# Nanobody mutations at the surface of an anti-sigma factor antagonist

The target was an anti-sigma factor antagonist from a Gammaproteobacteria bacterium. The starting nanobody sat against a largely helical site, where hydrophobic side chains lay beside lysine and arginine residues. All structures and binding outcomes described here were computed by a structure prediction model rather than measured.

Target sequence: MTVWRTRNEPDRHRARRSNARHATPAVLGLTCRQEAPMEIATERDGGTLLLTVSGRIDGLNAHEFQDSATGAIEDADGHVILDFENVSYISSAGLRAVLLIAKTVRERHAQFAVCSLTKLVDEVFRISGFDNIVPIHETRAAAVAAAQR

Starting nanobody: DVQLVESGGGLVQPGGSLRLSCAASGRTISDYTMGWFRQAPGKAREFVVAILLLGQTRDAVSLEGRFTISRDNAKNTVYLQINSLRPEDTAVYYCASADPTQVSAFLQGLGIDYWGQGTLVTVSS

Predicted starting complex, target first:
Amino acid sequence: MTVWRTRNEPDRHRARRSNARHATPAVLGLTCRQEAPMEIATERDGGTLLLTVSGRIDGLNAHEFQDSATGAIEDADGHVILDFENVSYISSAGLRAVLLIAKTVRERHAQFAVCSLTKLVDEVFRISGFDNIVPIHETRAAAVAAAQR
Amino acid sequence: DVQLVESGGGLVQPGGSLRLSCAASGRTISDYTMGWFRQAPGKAREFVVAILLLGQTRDAVSLEGRFTISRDNAKNTVYLQINSLRPEDTAVYYCASADPTQVSAFLQGLGIDYWGQGTLVTVSS
């Protein structure tokens, strides 16, 4: 089944009327499949909050991304790390969300970092000059090691 | 409706100090890149200093650390402290505001959303 993408929306529906023969779904324009939405997984160890982000971050979900990330922060979190290994795309709205998350972390007197940028996302961060604002580590291990100092 | 209003310019002697203010309305300064540029007579507008989203500052290396930016978020106001004033510091000083995501562009004087009207600083004996 060929994947077709147009927008990144939460997957709310699956086609369940698929007793049609194989050619029917493909021929009848089942050309679009729902992508998994942007997701955040939370891990915590020793005062470090690790947020593993997956998917695309764009104008449609940047507010949700920001709200979810900031909502995960607890008073005991001295370090917050965004792991972007599974982030394939970030828009300007997404960059703004990262900055606002970083601001929230700073206001809580905690430290913030990003790690594991894909090549494309790393280019966006560097062209924008994001390294002037937030620490960026090559790997999760490097980011965690920096947080333990 | 964003407005940036500079004040504090005037005539000062060489070696003196001056503090400029930029009162902002319509935009919360702690959410944006804020900075100062200047334009001397017959010259292009040039970058002086910036304060970034998380409070980091950047200054033009050629100014040898004599220019310091700060902000007071409660007053929504950005300041420029100028020390050891020299005649070549004579210029119109402009406050600037821009999207916090485009730091490299801001430092080059690009991507500025809003400019103030400017305040004149004259350094003369």

Residues are numbered sequentially along each chain, not by an antibody scheme. Each trial mutated the incumbent, meaning the best nanobody so far, and was compared with it.

## Trial 1: S104L

Binder Ser104, in CDR3, shared a backbone hydrogen bond with target Ser128. S104L gave a predicted gain and was carried forward. Leucine kept that bond and also rested against target Ser128 and Gly129, while binder Leu52 picked up a contact with target Ile133. The larger nonpolar side chain probably covered surface that serine had left exposed.

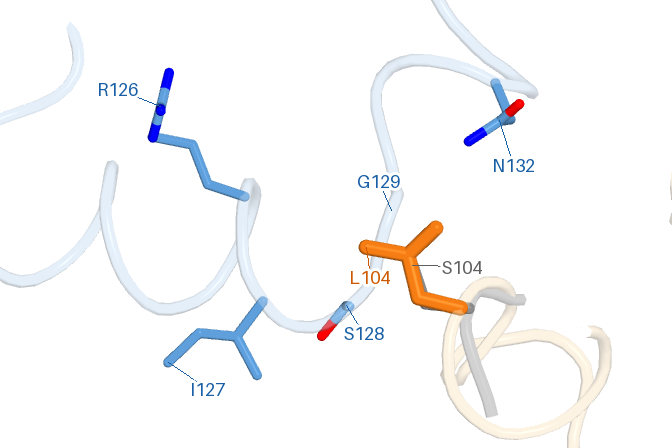
S104L beside target Ser128 and Gly129, with the old side chain in gray, the new one in orange and target residues in blue. Here and below, any dashes link polar atoms that lie close in one sampled model; the description keeps to bonds found in a majority of the models.

## Trial 2: L53K

In CDR2, binder Leu53 lay against target Leu99. L53K was far inferior by the score and was discarded. The variant could not be placed reliably on the target, so its contacts were unknown. A positive charge was plausibly ill suited to a spot between the target's hydrophobic Leu99 and its positively charged Lys103.

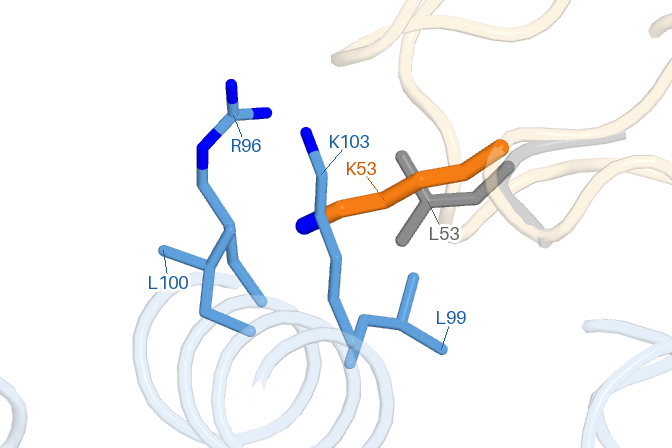
L53K, with the variant laid onto the earlier pose, near target Leu99, Leu100 and Lys103.

## Trial 3: L104E

Binder Leu104 touched target Ser128 and Gly129 and formed a backbone hydrogen bond with the former. With L104E the modelled interaction got weaker, and leucine stayed. Glutamate made the same contacts, so these alone did not explain the loss. One possible cause was the cost of partly shielding a carboxylate from water without giving it a positive partner.

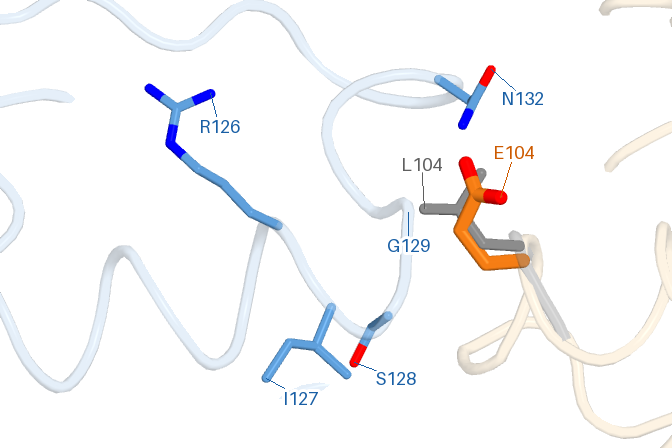
L104E next to target Ser128, Gly129 and Asn132.

## Trial 4: L52N

Binder Leu52, in CDR2, contacted target Asn132 and Ile133. L52N produced a large predicted gain, and the variant became the incumbent.

The nanobody shifted, bringing its Asn52, Ala50 and Gln56 against Trp4 in the target's N-terminal loop, with Gln56 also reaching target Arg5. In exchange, binder Leu54 left target Ile133, and binder Arg58 lost its hydrogen bonds to target Asn132. The smaller, polar asparagine may have made room for the tryptophan ring, in which case the benefit came from a reorganized interface more than from any single contact.

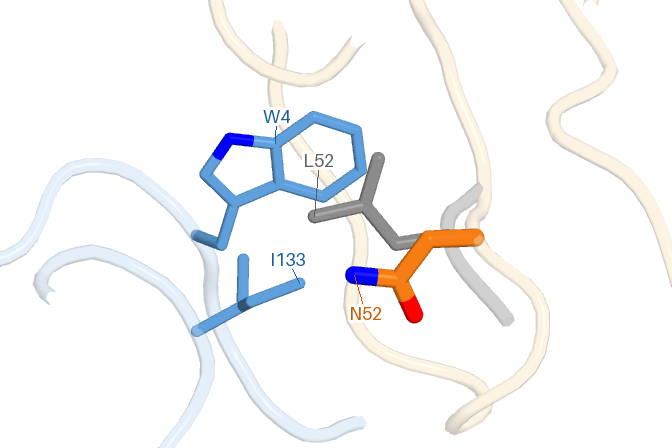
L52N, with the old binder laid onto the new pose, near target Trp4 and Ile133.

## Trial 5: R58Y

Binder Arg58, in CDR2, now leaned on target Trp4. R58Y was predicted to be very harmful and was not kept. Tyrosine touched target Trp4 and Thr6, but the pose moved, and binder Ala50, Asn52 and Gln56 all lost hold of the tryptophan. The rigid aromatic ring apparently found its own contacts at the expense of its neighbours'.

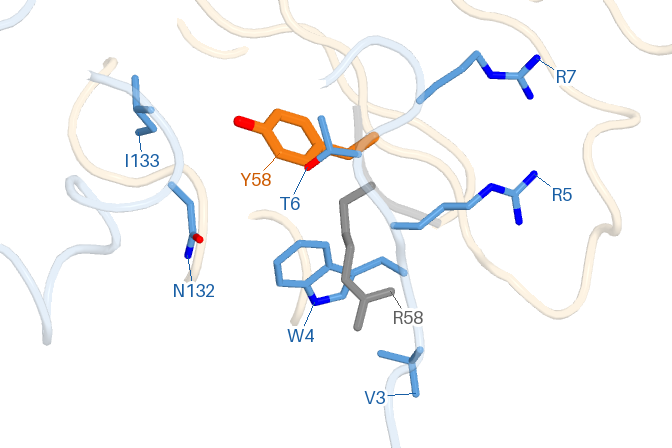
R58Y among target Trp4, Arg5 and Thr6.

## Trial 6: Q56N

Binder Gln56, in CDR2, lay against target Trp4, Arg5 and Ile133 and hydrogen-bonded to the Ile133 backbone. Q56N brought a predicted loss, leaving the incumbent in place. Asparagine still met target Trp4 and Arg5 but had neither interaction with Ile133. Being one methylene shorter, it probably could not span the two parts of the site, despite carrying the same amide group.

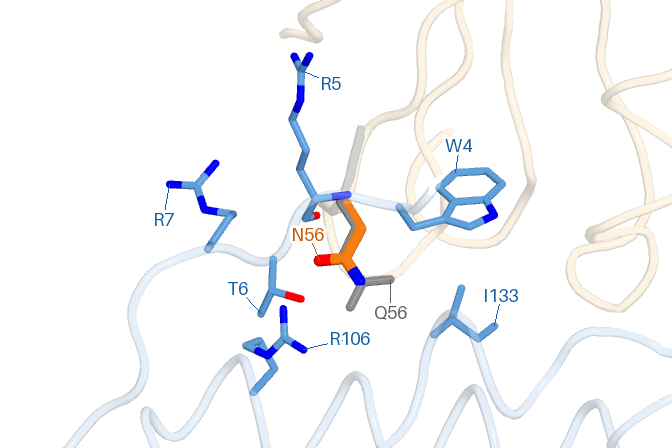
Q56N with target Trp4, Arg5 and Ile133.

## Trial 7: G55D

Binder Gly55, in CDR2, only grazed target Arg5 and Arg7. The modelled interaction got stronger with G55D, which was adopted. Aspartate formed a salt bridge with target Arg106, although one between binder Asp59 and target Arg5 disappeared. The new charge pair, at a position that previously had no side chain, seemed to outweigh the one lost.

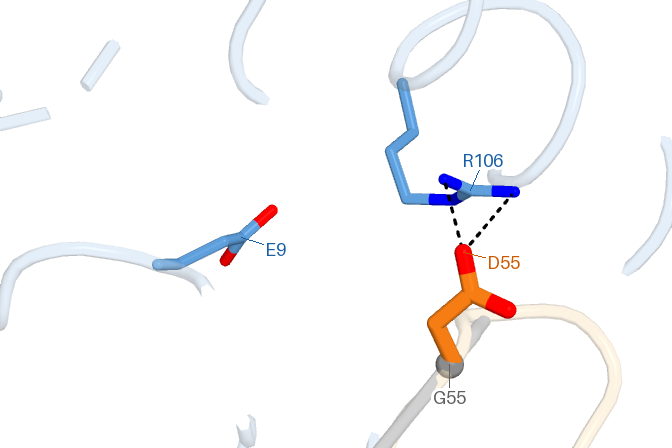
G55D near target Arg106 and Glu9.

## Trial 8: L54A

Binder Leu54, in CDR2, rested on Ala102 and Lys103 of a target helix. A large predicted loss followed L54A, and the mutation was dropped. No dependable pose emerged from which to read contacts. Cutting the side chain back to a methyl group likely removed packing that held CDR2 against the helix.

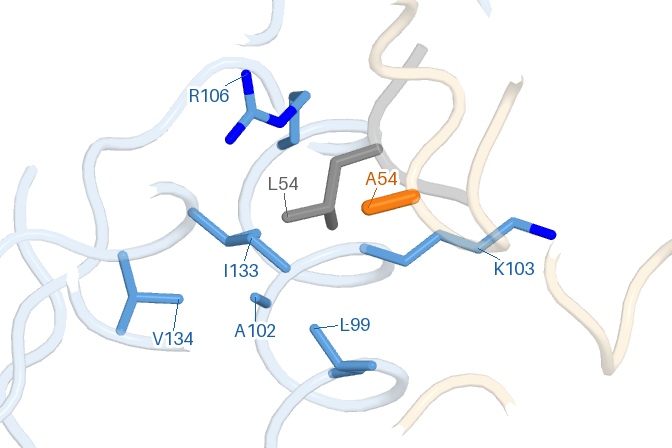
L54A beside target Ala102, Lys103 and Arg106.

## Trial 9: L104F and L110R

L104F and L110R were made together in CDR3, where binder Leu104 touched target Ser128 and Gly129 and binder Leu110 had no lasting target contact. The pair was about level with the incumbent by the score and was not retained.

Binder Phe104 contacted target Ile127, Ser128, Gly129 and Asn132, with a backbone hydrogen bond to Ser128, while binder Arg110 found no consistent partner. Binder Asp55 also gained a backbone hydrogen bond with target Arg7. More contacts thus brought no predicted benefit, although opposing effects of the two mutations could not be excluded.

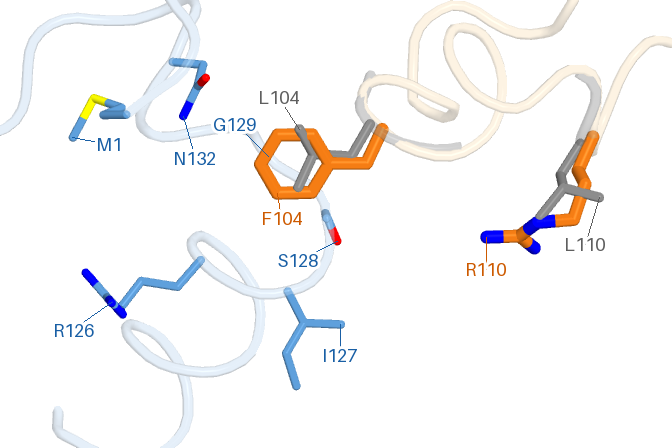
L104F and L110R, shown with target Ile127, Ser128, Gly129 and Asn132.

## Trial 10: L107D

Binder Leu107, in CDR3, touched target Trp4. L107D was predicted to be harmless but offered no advantage, so the incumbent stood. Aspartate gave up the tryptophan contact and merely brushed target Thr2. This suggested that the leucine was a peripheral part of the packing around that ring.

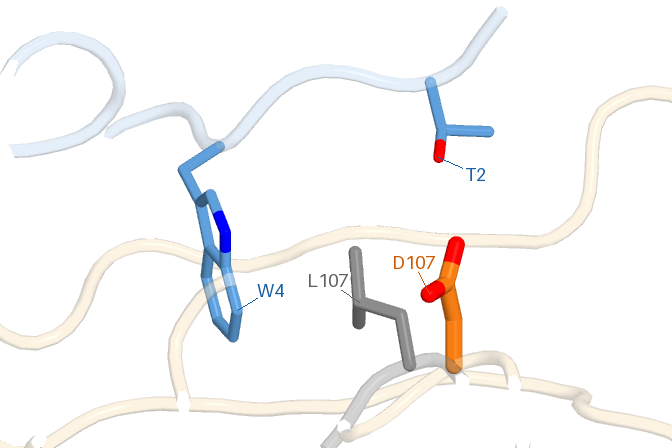
L107D near target Thr2 and Trp4.

## Trial 11: L54M

L54M replaced the binder leucine that sat against target Ala102 and Lys103. The variant was inferior by the score and was set aside. Methionine kept both contacts and added target Arg106, but binder Val103 lost touch with target Phe130. Together with the alanine result, this suggested that both bulk and shape mattered here, with branched leucine seating the binder better than a longer, more flexible chain.

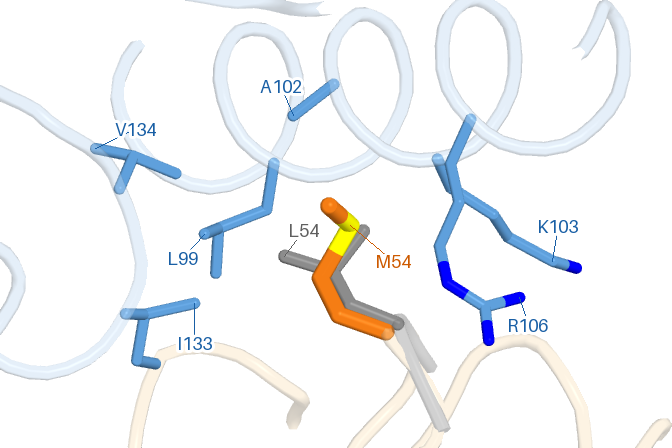
L54M alongside target Ala102, Lys103 and Arg106.

## Trial 12: D99N and V103L

In CDR3, binder Asp99 formed a salt bridge with target Arg96, and binder Val103 nestled among target Trp4, Gly129, Phe130 and Ile133. Combining D99N with V103L weakened the modelled interaction, and neither was kept.

Binder Asn99 made no persistent contact, and binder Leu103 retained only target Trp4 and Ile133. Binder Thr101 also parted from target Phe130. Removal of the charge, a poorer fit of leucine in the valine's niche, or both could have been responsible.

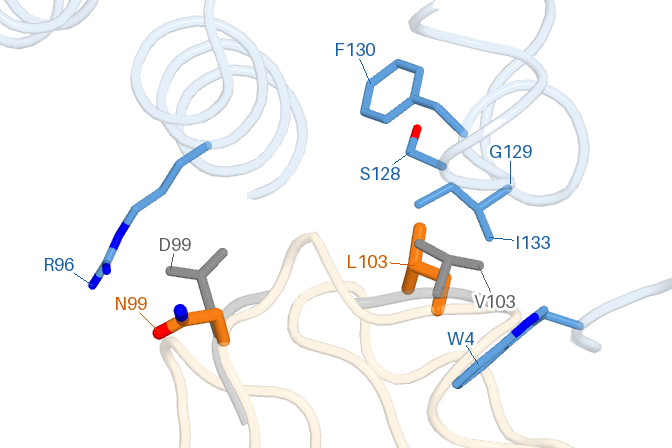
D99N and V103L with target Trp4, Arg96, Phe130 and Ile133.

## Trial 13: R58K

Binder Arg58 lay along target Thr2 and Trp4. R58K left the modelled interaction essentially unchanged, and the incumbent was retained. Lysine had no stable contact with the target, which implied that the arginine's contacts had contributed little overall.

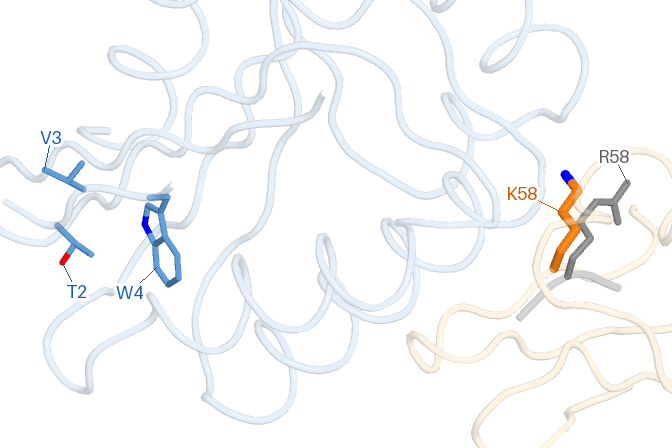
R58K next to target Thr2, Val3 and Trp4.

## Trial 14: L53W

Binder Leu53 contacted target Leu99 and Lys103. With L53W the modelled interaction got much weaker, so leucine remained. The prediction did not settle on a trustworthy arrangement of the complex. Tryptophan was probably too bulky, and the similar outcome with lysine pointed to a need for a nonpolar side chain of moderate size.

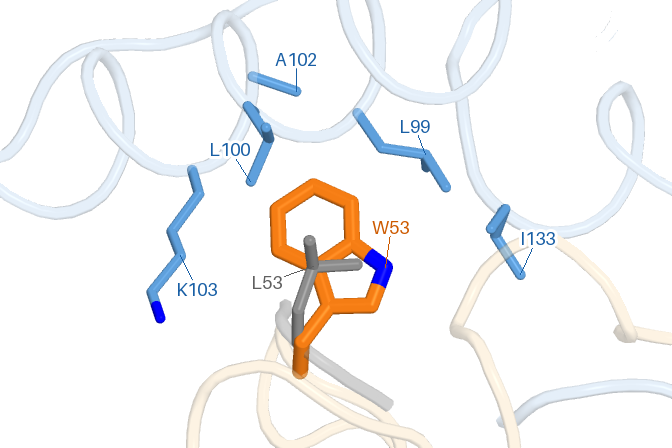
L53W near target Leu99, Ala102 and Lys103.

## Trial 15: R58N and T101I

Binder Arg58 touched target Thr2 and Trp4, while binder Thr101, in CDR3, met target Leu95, Arg96 and Phe130. The variant carrying R58N and T101I was superior by the score and became the incumbent.

Binder Asn58 lay against target Thr2, Val3 and Trp4 and hydrogen-bonded to the Val3 backbone. Binder Ile101 kept the threonine's contacts and added target Ser92, and the salt bridge from binder Asp59 to target Arg5 returned. A short amide plausibly suited the exposed loop backbone, and isoleucine the largely hydrophobic helical patch. Neither mutation was tested alone, so the gain could not be assigned to either.

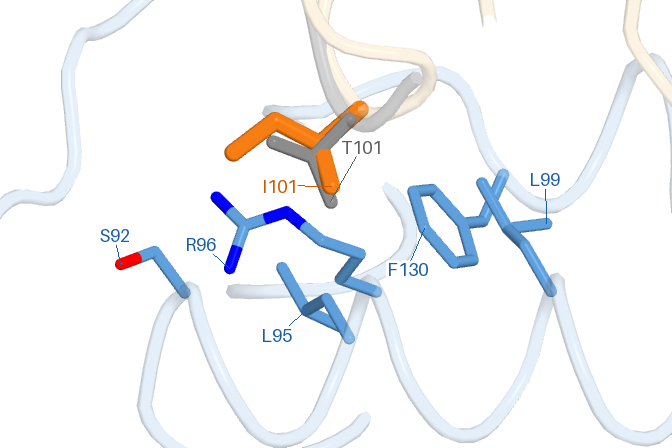
T101I among target Ser92, Leu95, Arg96 and Phe130.

## Trial 16: N52W

Binder Asn52 sat against target Trp4. N52W caused a large predicted loss and was rejected. The pose changed, and the new tryptophan contacted target Asn132, as leucine at this position once had. Binder Ala50 separated from target Trp4, and target Lys103 lost a hydrogen bond from binder Ser30 and its packing with binder Leu54.

Binder Ser30 and Asp31 gained a backbone hydrogen bond and a salt bridge, respectively, with target Arg106, but Asp31 also came close to the like charge of target Glu107. A bulky residue at binder position 52 probably occupied the space that target Trp4 needed.

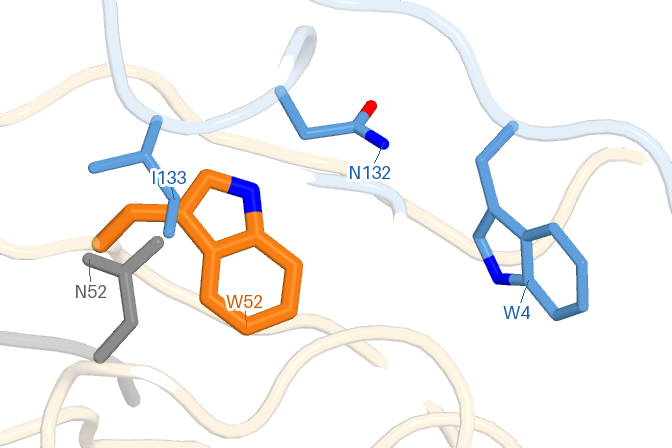
N52W with target Trp4, Asn132 and Ile133.

## The resulting design

The best design was the incumbent from trial 15, which carried L52N, G55D, R58N, T101I and S104L. It was far superior to the starting nanobody by the score, and its interface was predicted with confidence.

Final nanobody: DVQLVESGGGLVQPGGSLRLSCAASGRTISDYTMGWFRQAPGKAREFVVAINLLDQTNDAVSLEGRFTISRDNAKNTVYLQINSLRPEDTAVYYCASADPIQVLAFLQGLGIDYWGQGTLVTVSS

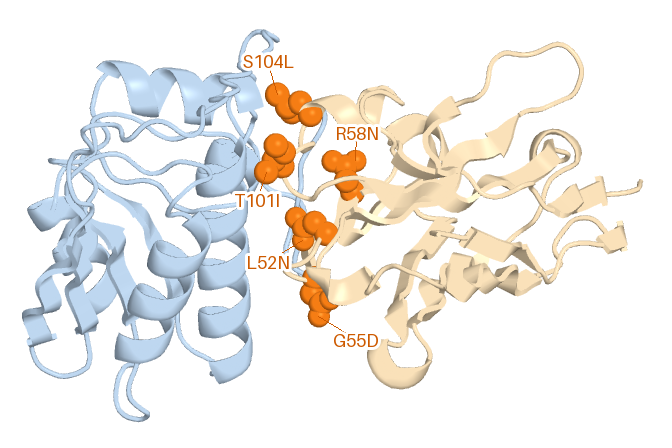
The whole final complex, with the target in pale blue, the binder in pale orange and the side chains that differ from the start as orange spheres.

## What the predictions favored

The predictions favored a binder that engaged the target's helices and its N-terminal loop together, chiefly through CDR2. On the helical side, leucine was preferred at binder positions 53 and 54, against target Leu99, Ala102 and Lys103. On the loop side, a small polar Asn52 appeared to accommodate target Trp4, and binder Gln56 was long enough to link that residue with target Ile133.

Acidic binder residues matched the site's positive charges: Asp31 paired with target Lys103, Asp55 with Arg106, Asp59 with Arg5 and Asp99 with Arg96, though only Asp55 was tested in isolation. CDR3 supplied nonpolar packing through Ile101, Val103 and Leu104. Support for binder Ile101 was shared with Asn58, and support for Val103 with Asp99. Binder position 107 tolerated aspartate, and position 58 tolerated lysine.

The predictions argued most strongly against large hydrophobic side chains at binder position 52, lysine or tryptophan at 53, alanine at 54 and tyrosine at 58. They also disfavored methionine at 54, a shorter amide at 56, a negative charge at 104, and D99N combined with V103L. Overall, they favored side chains that fitted without displacing their neighbours from target Trp4 or from the helices.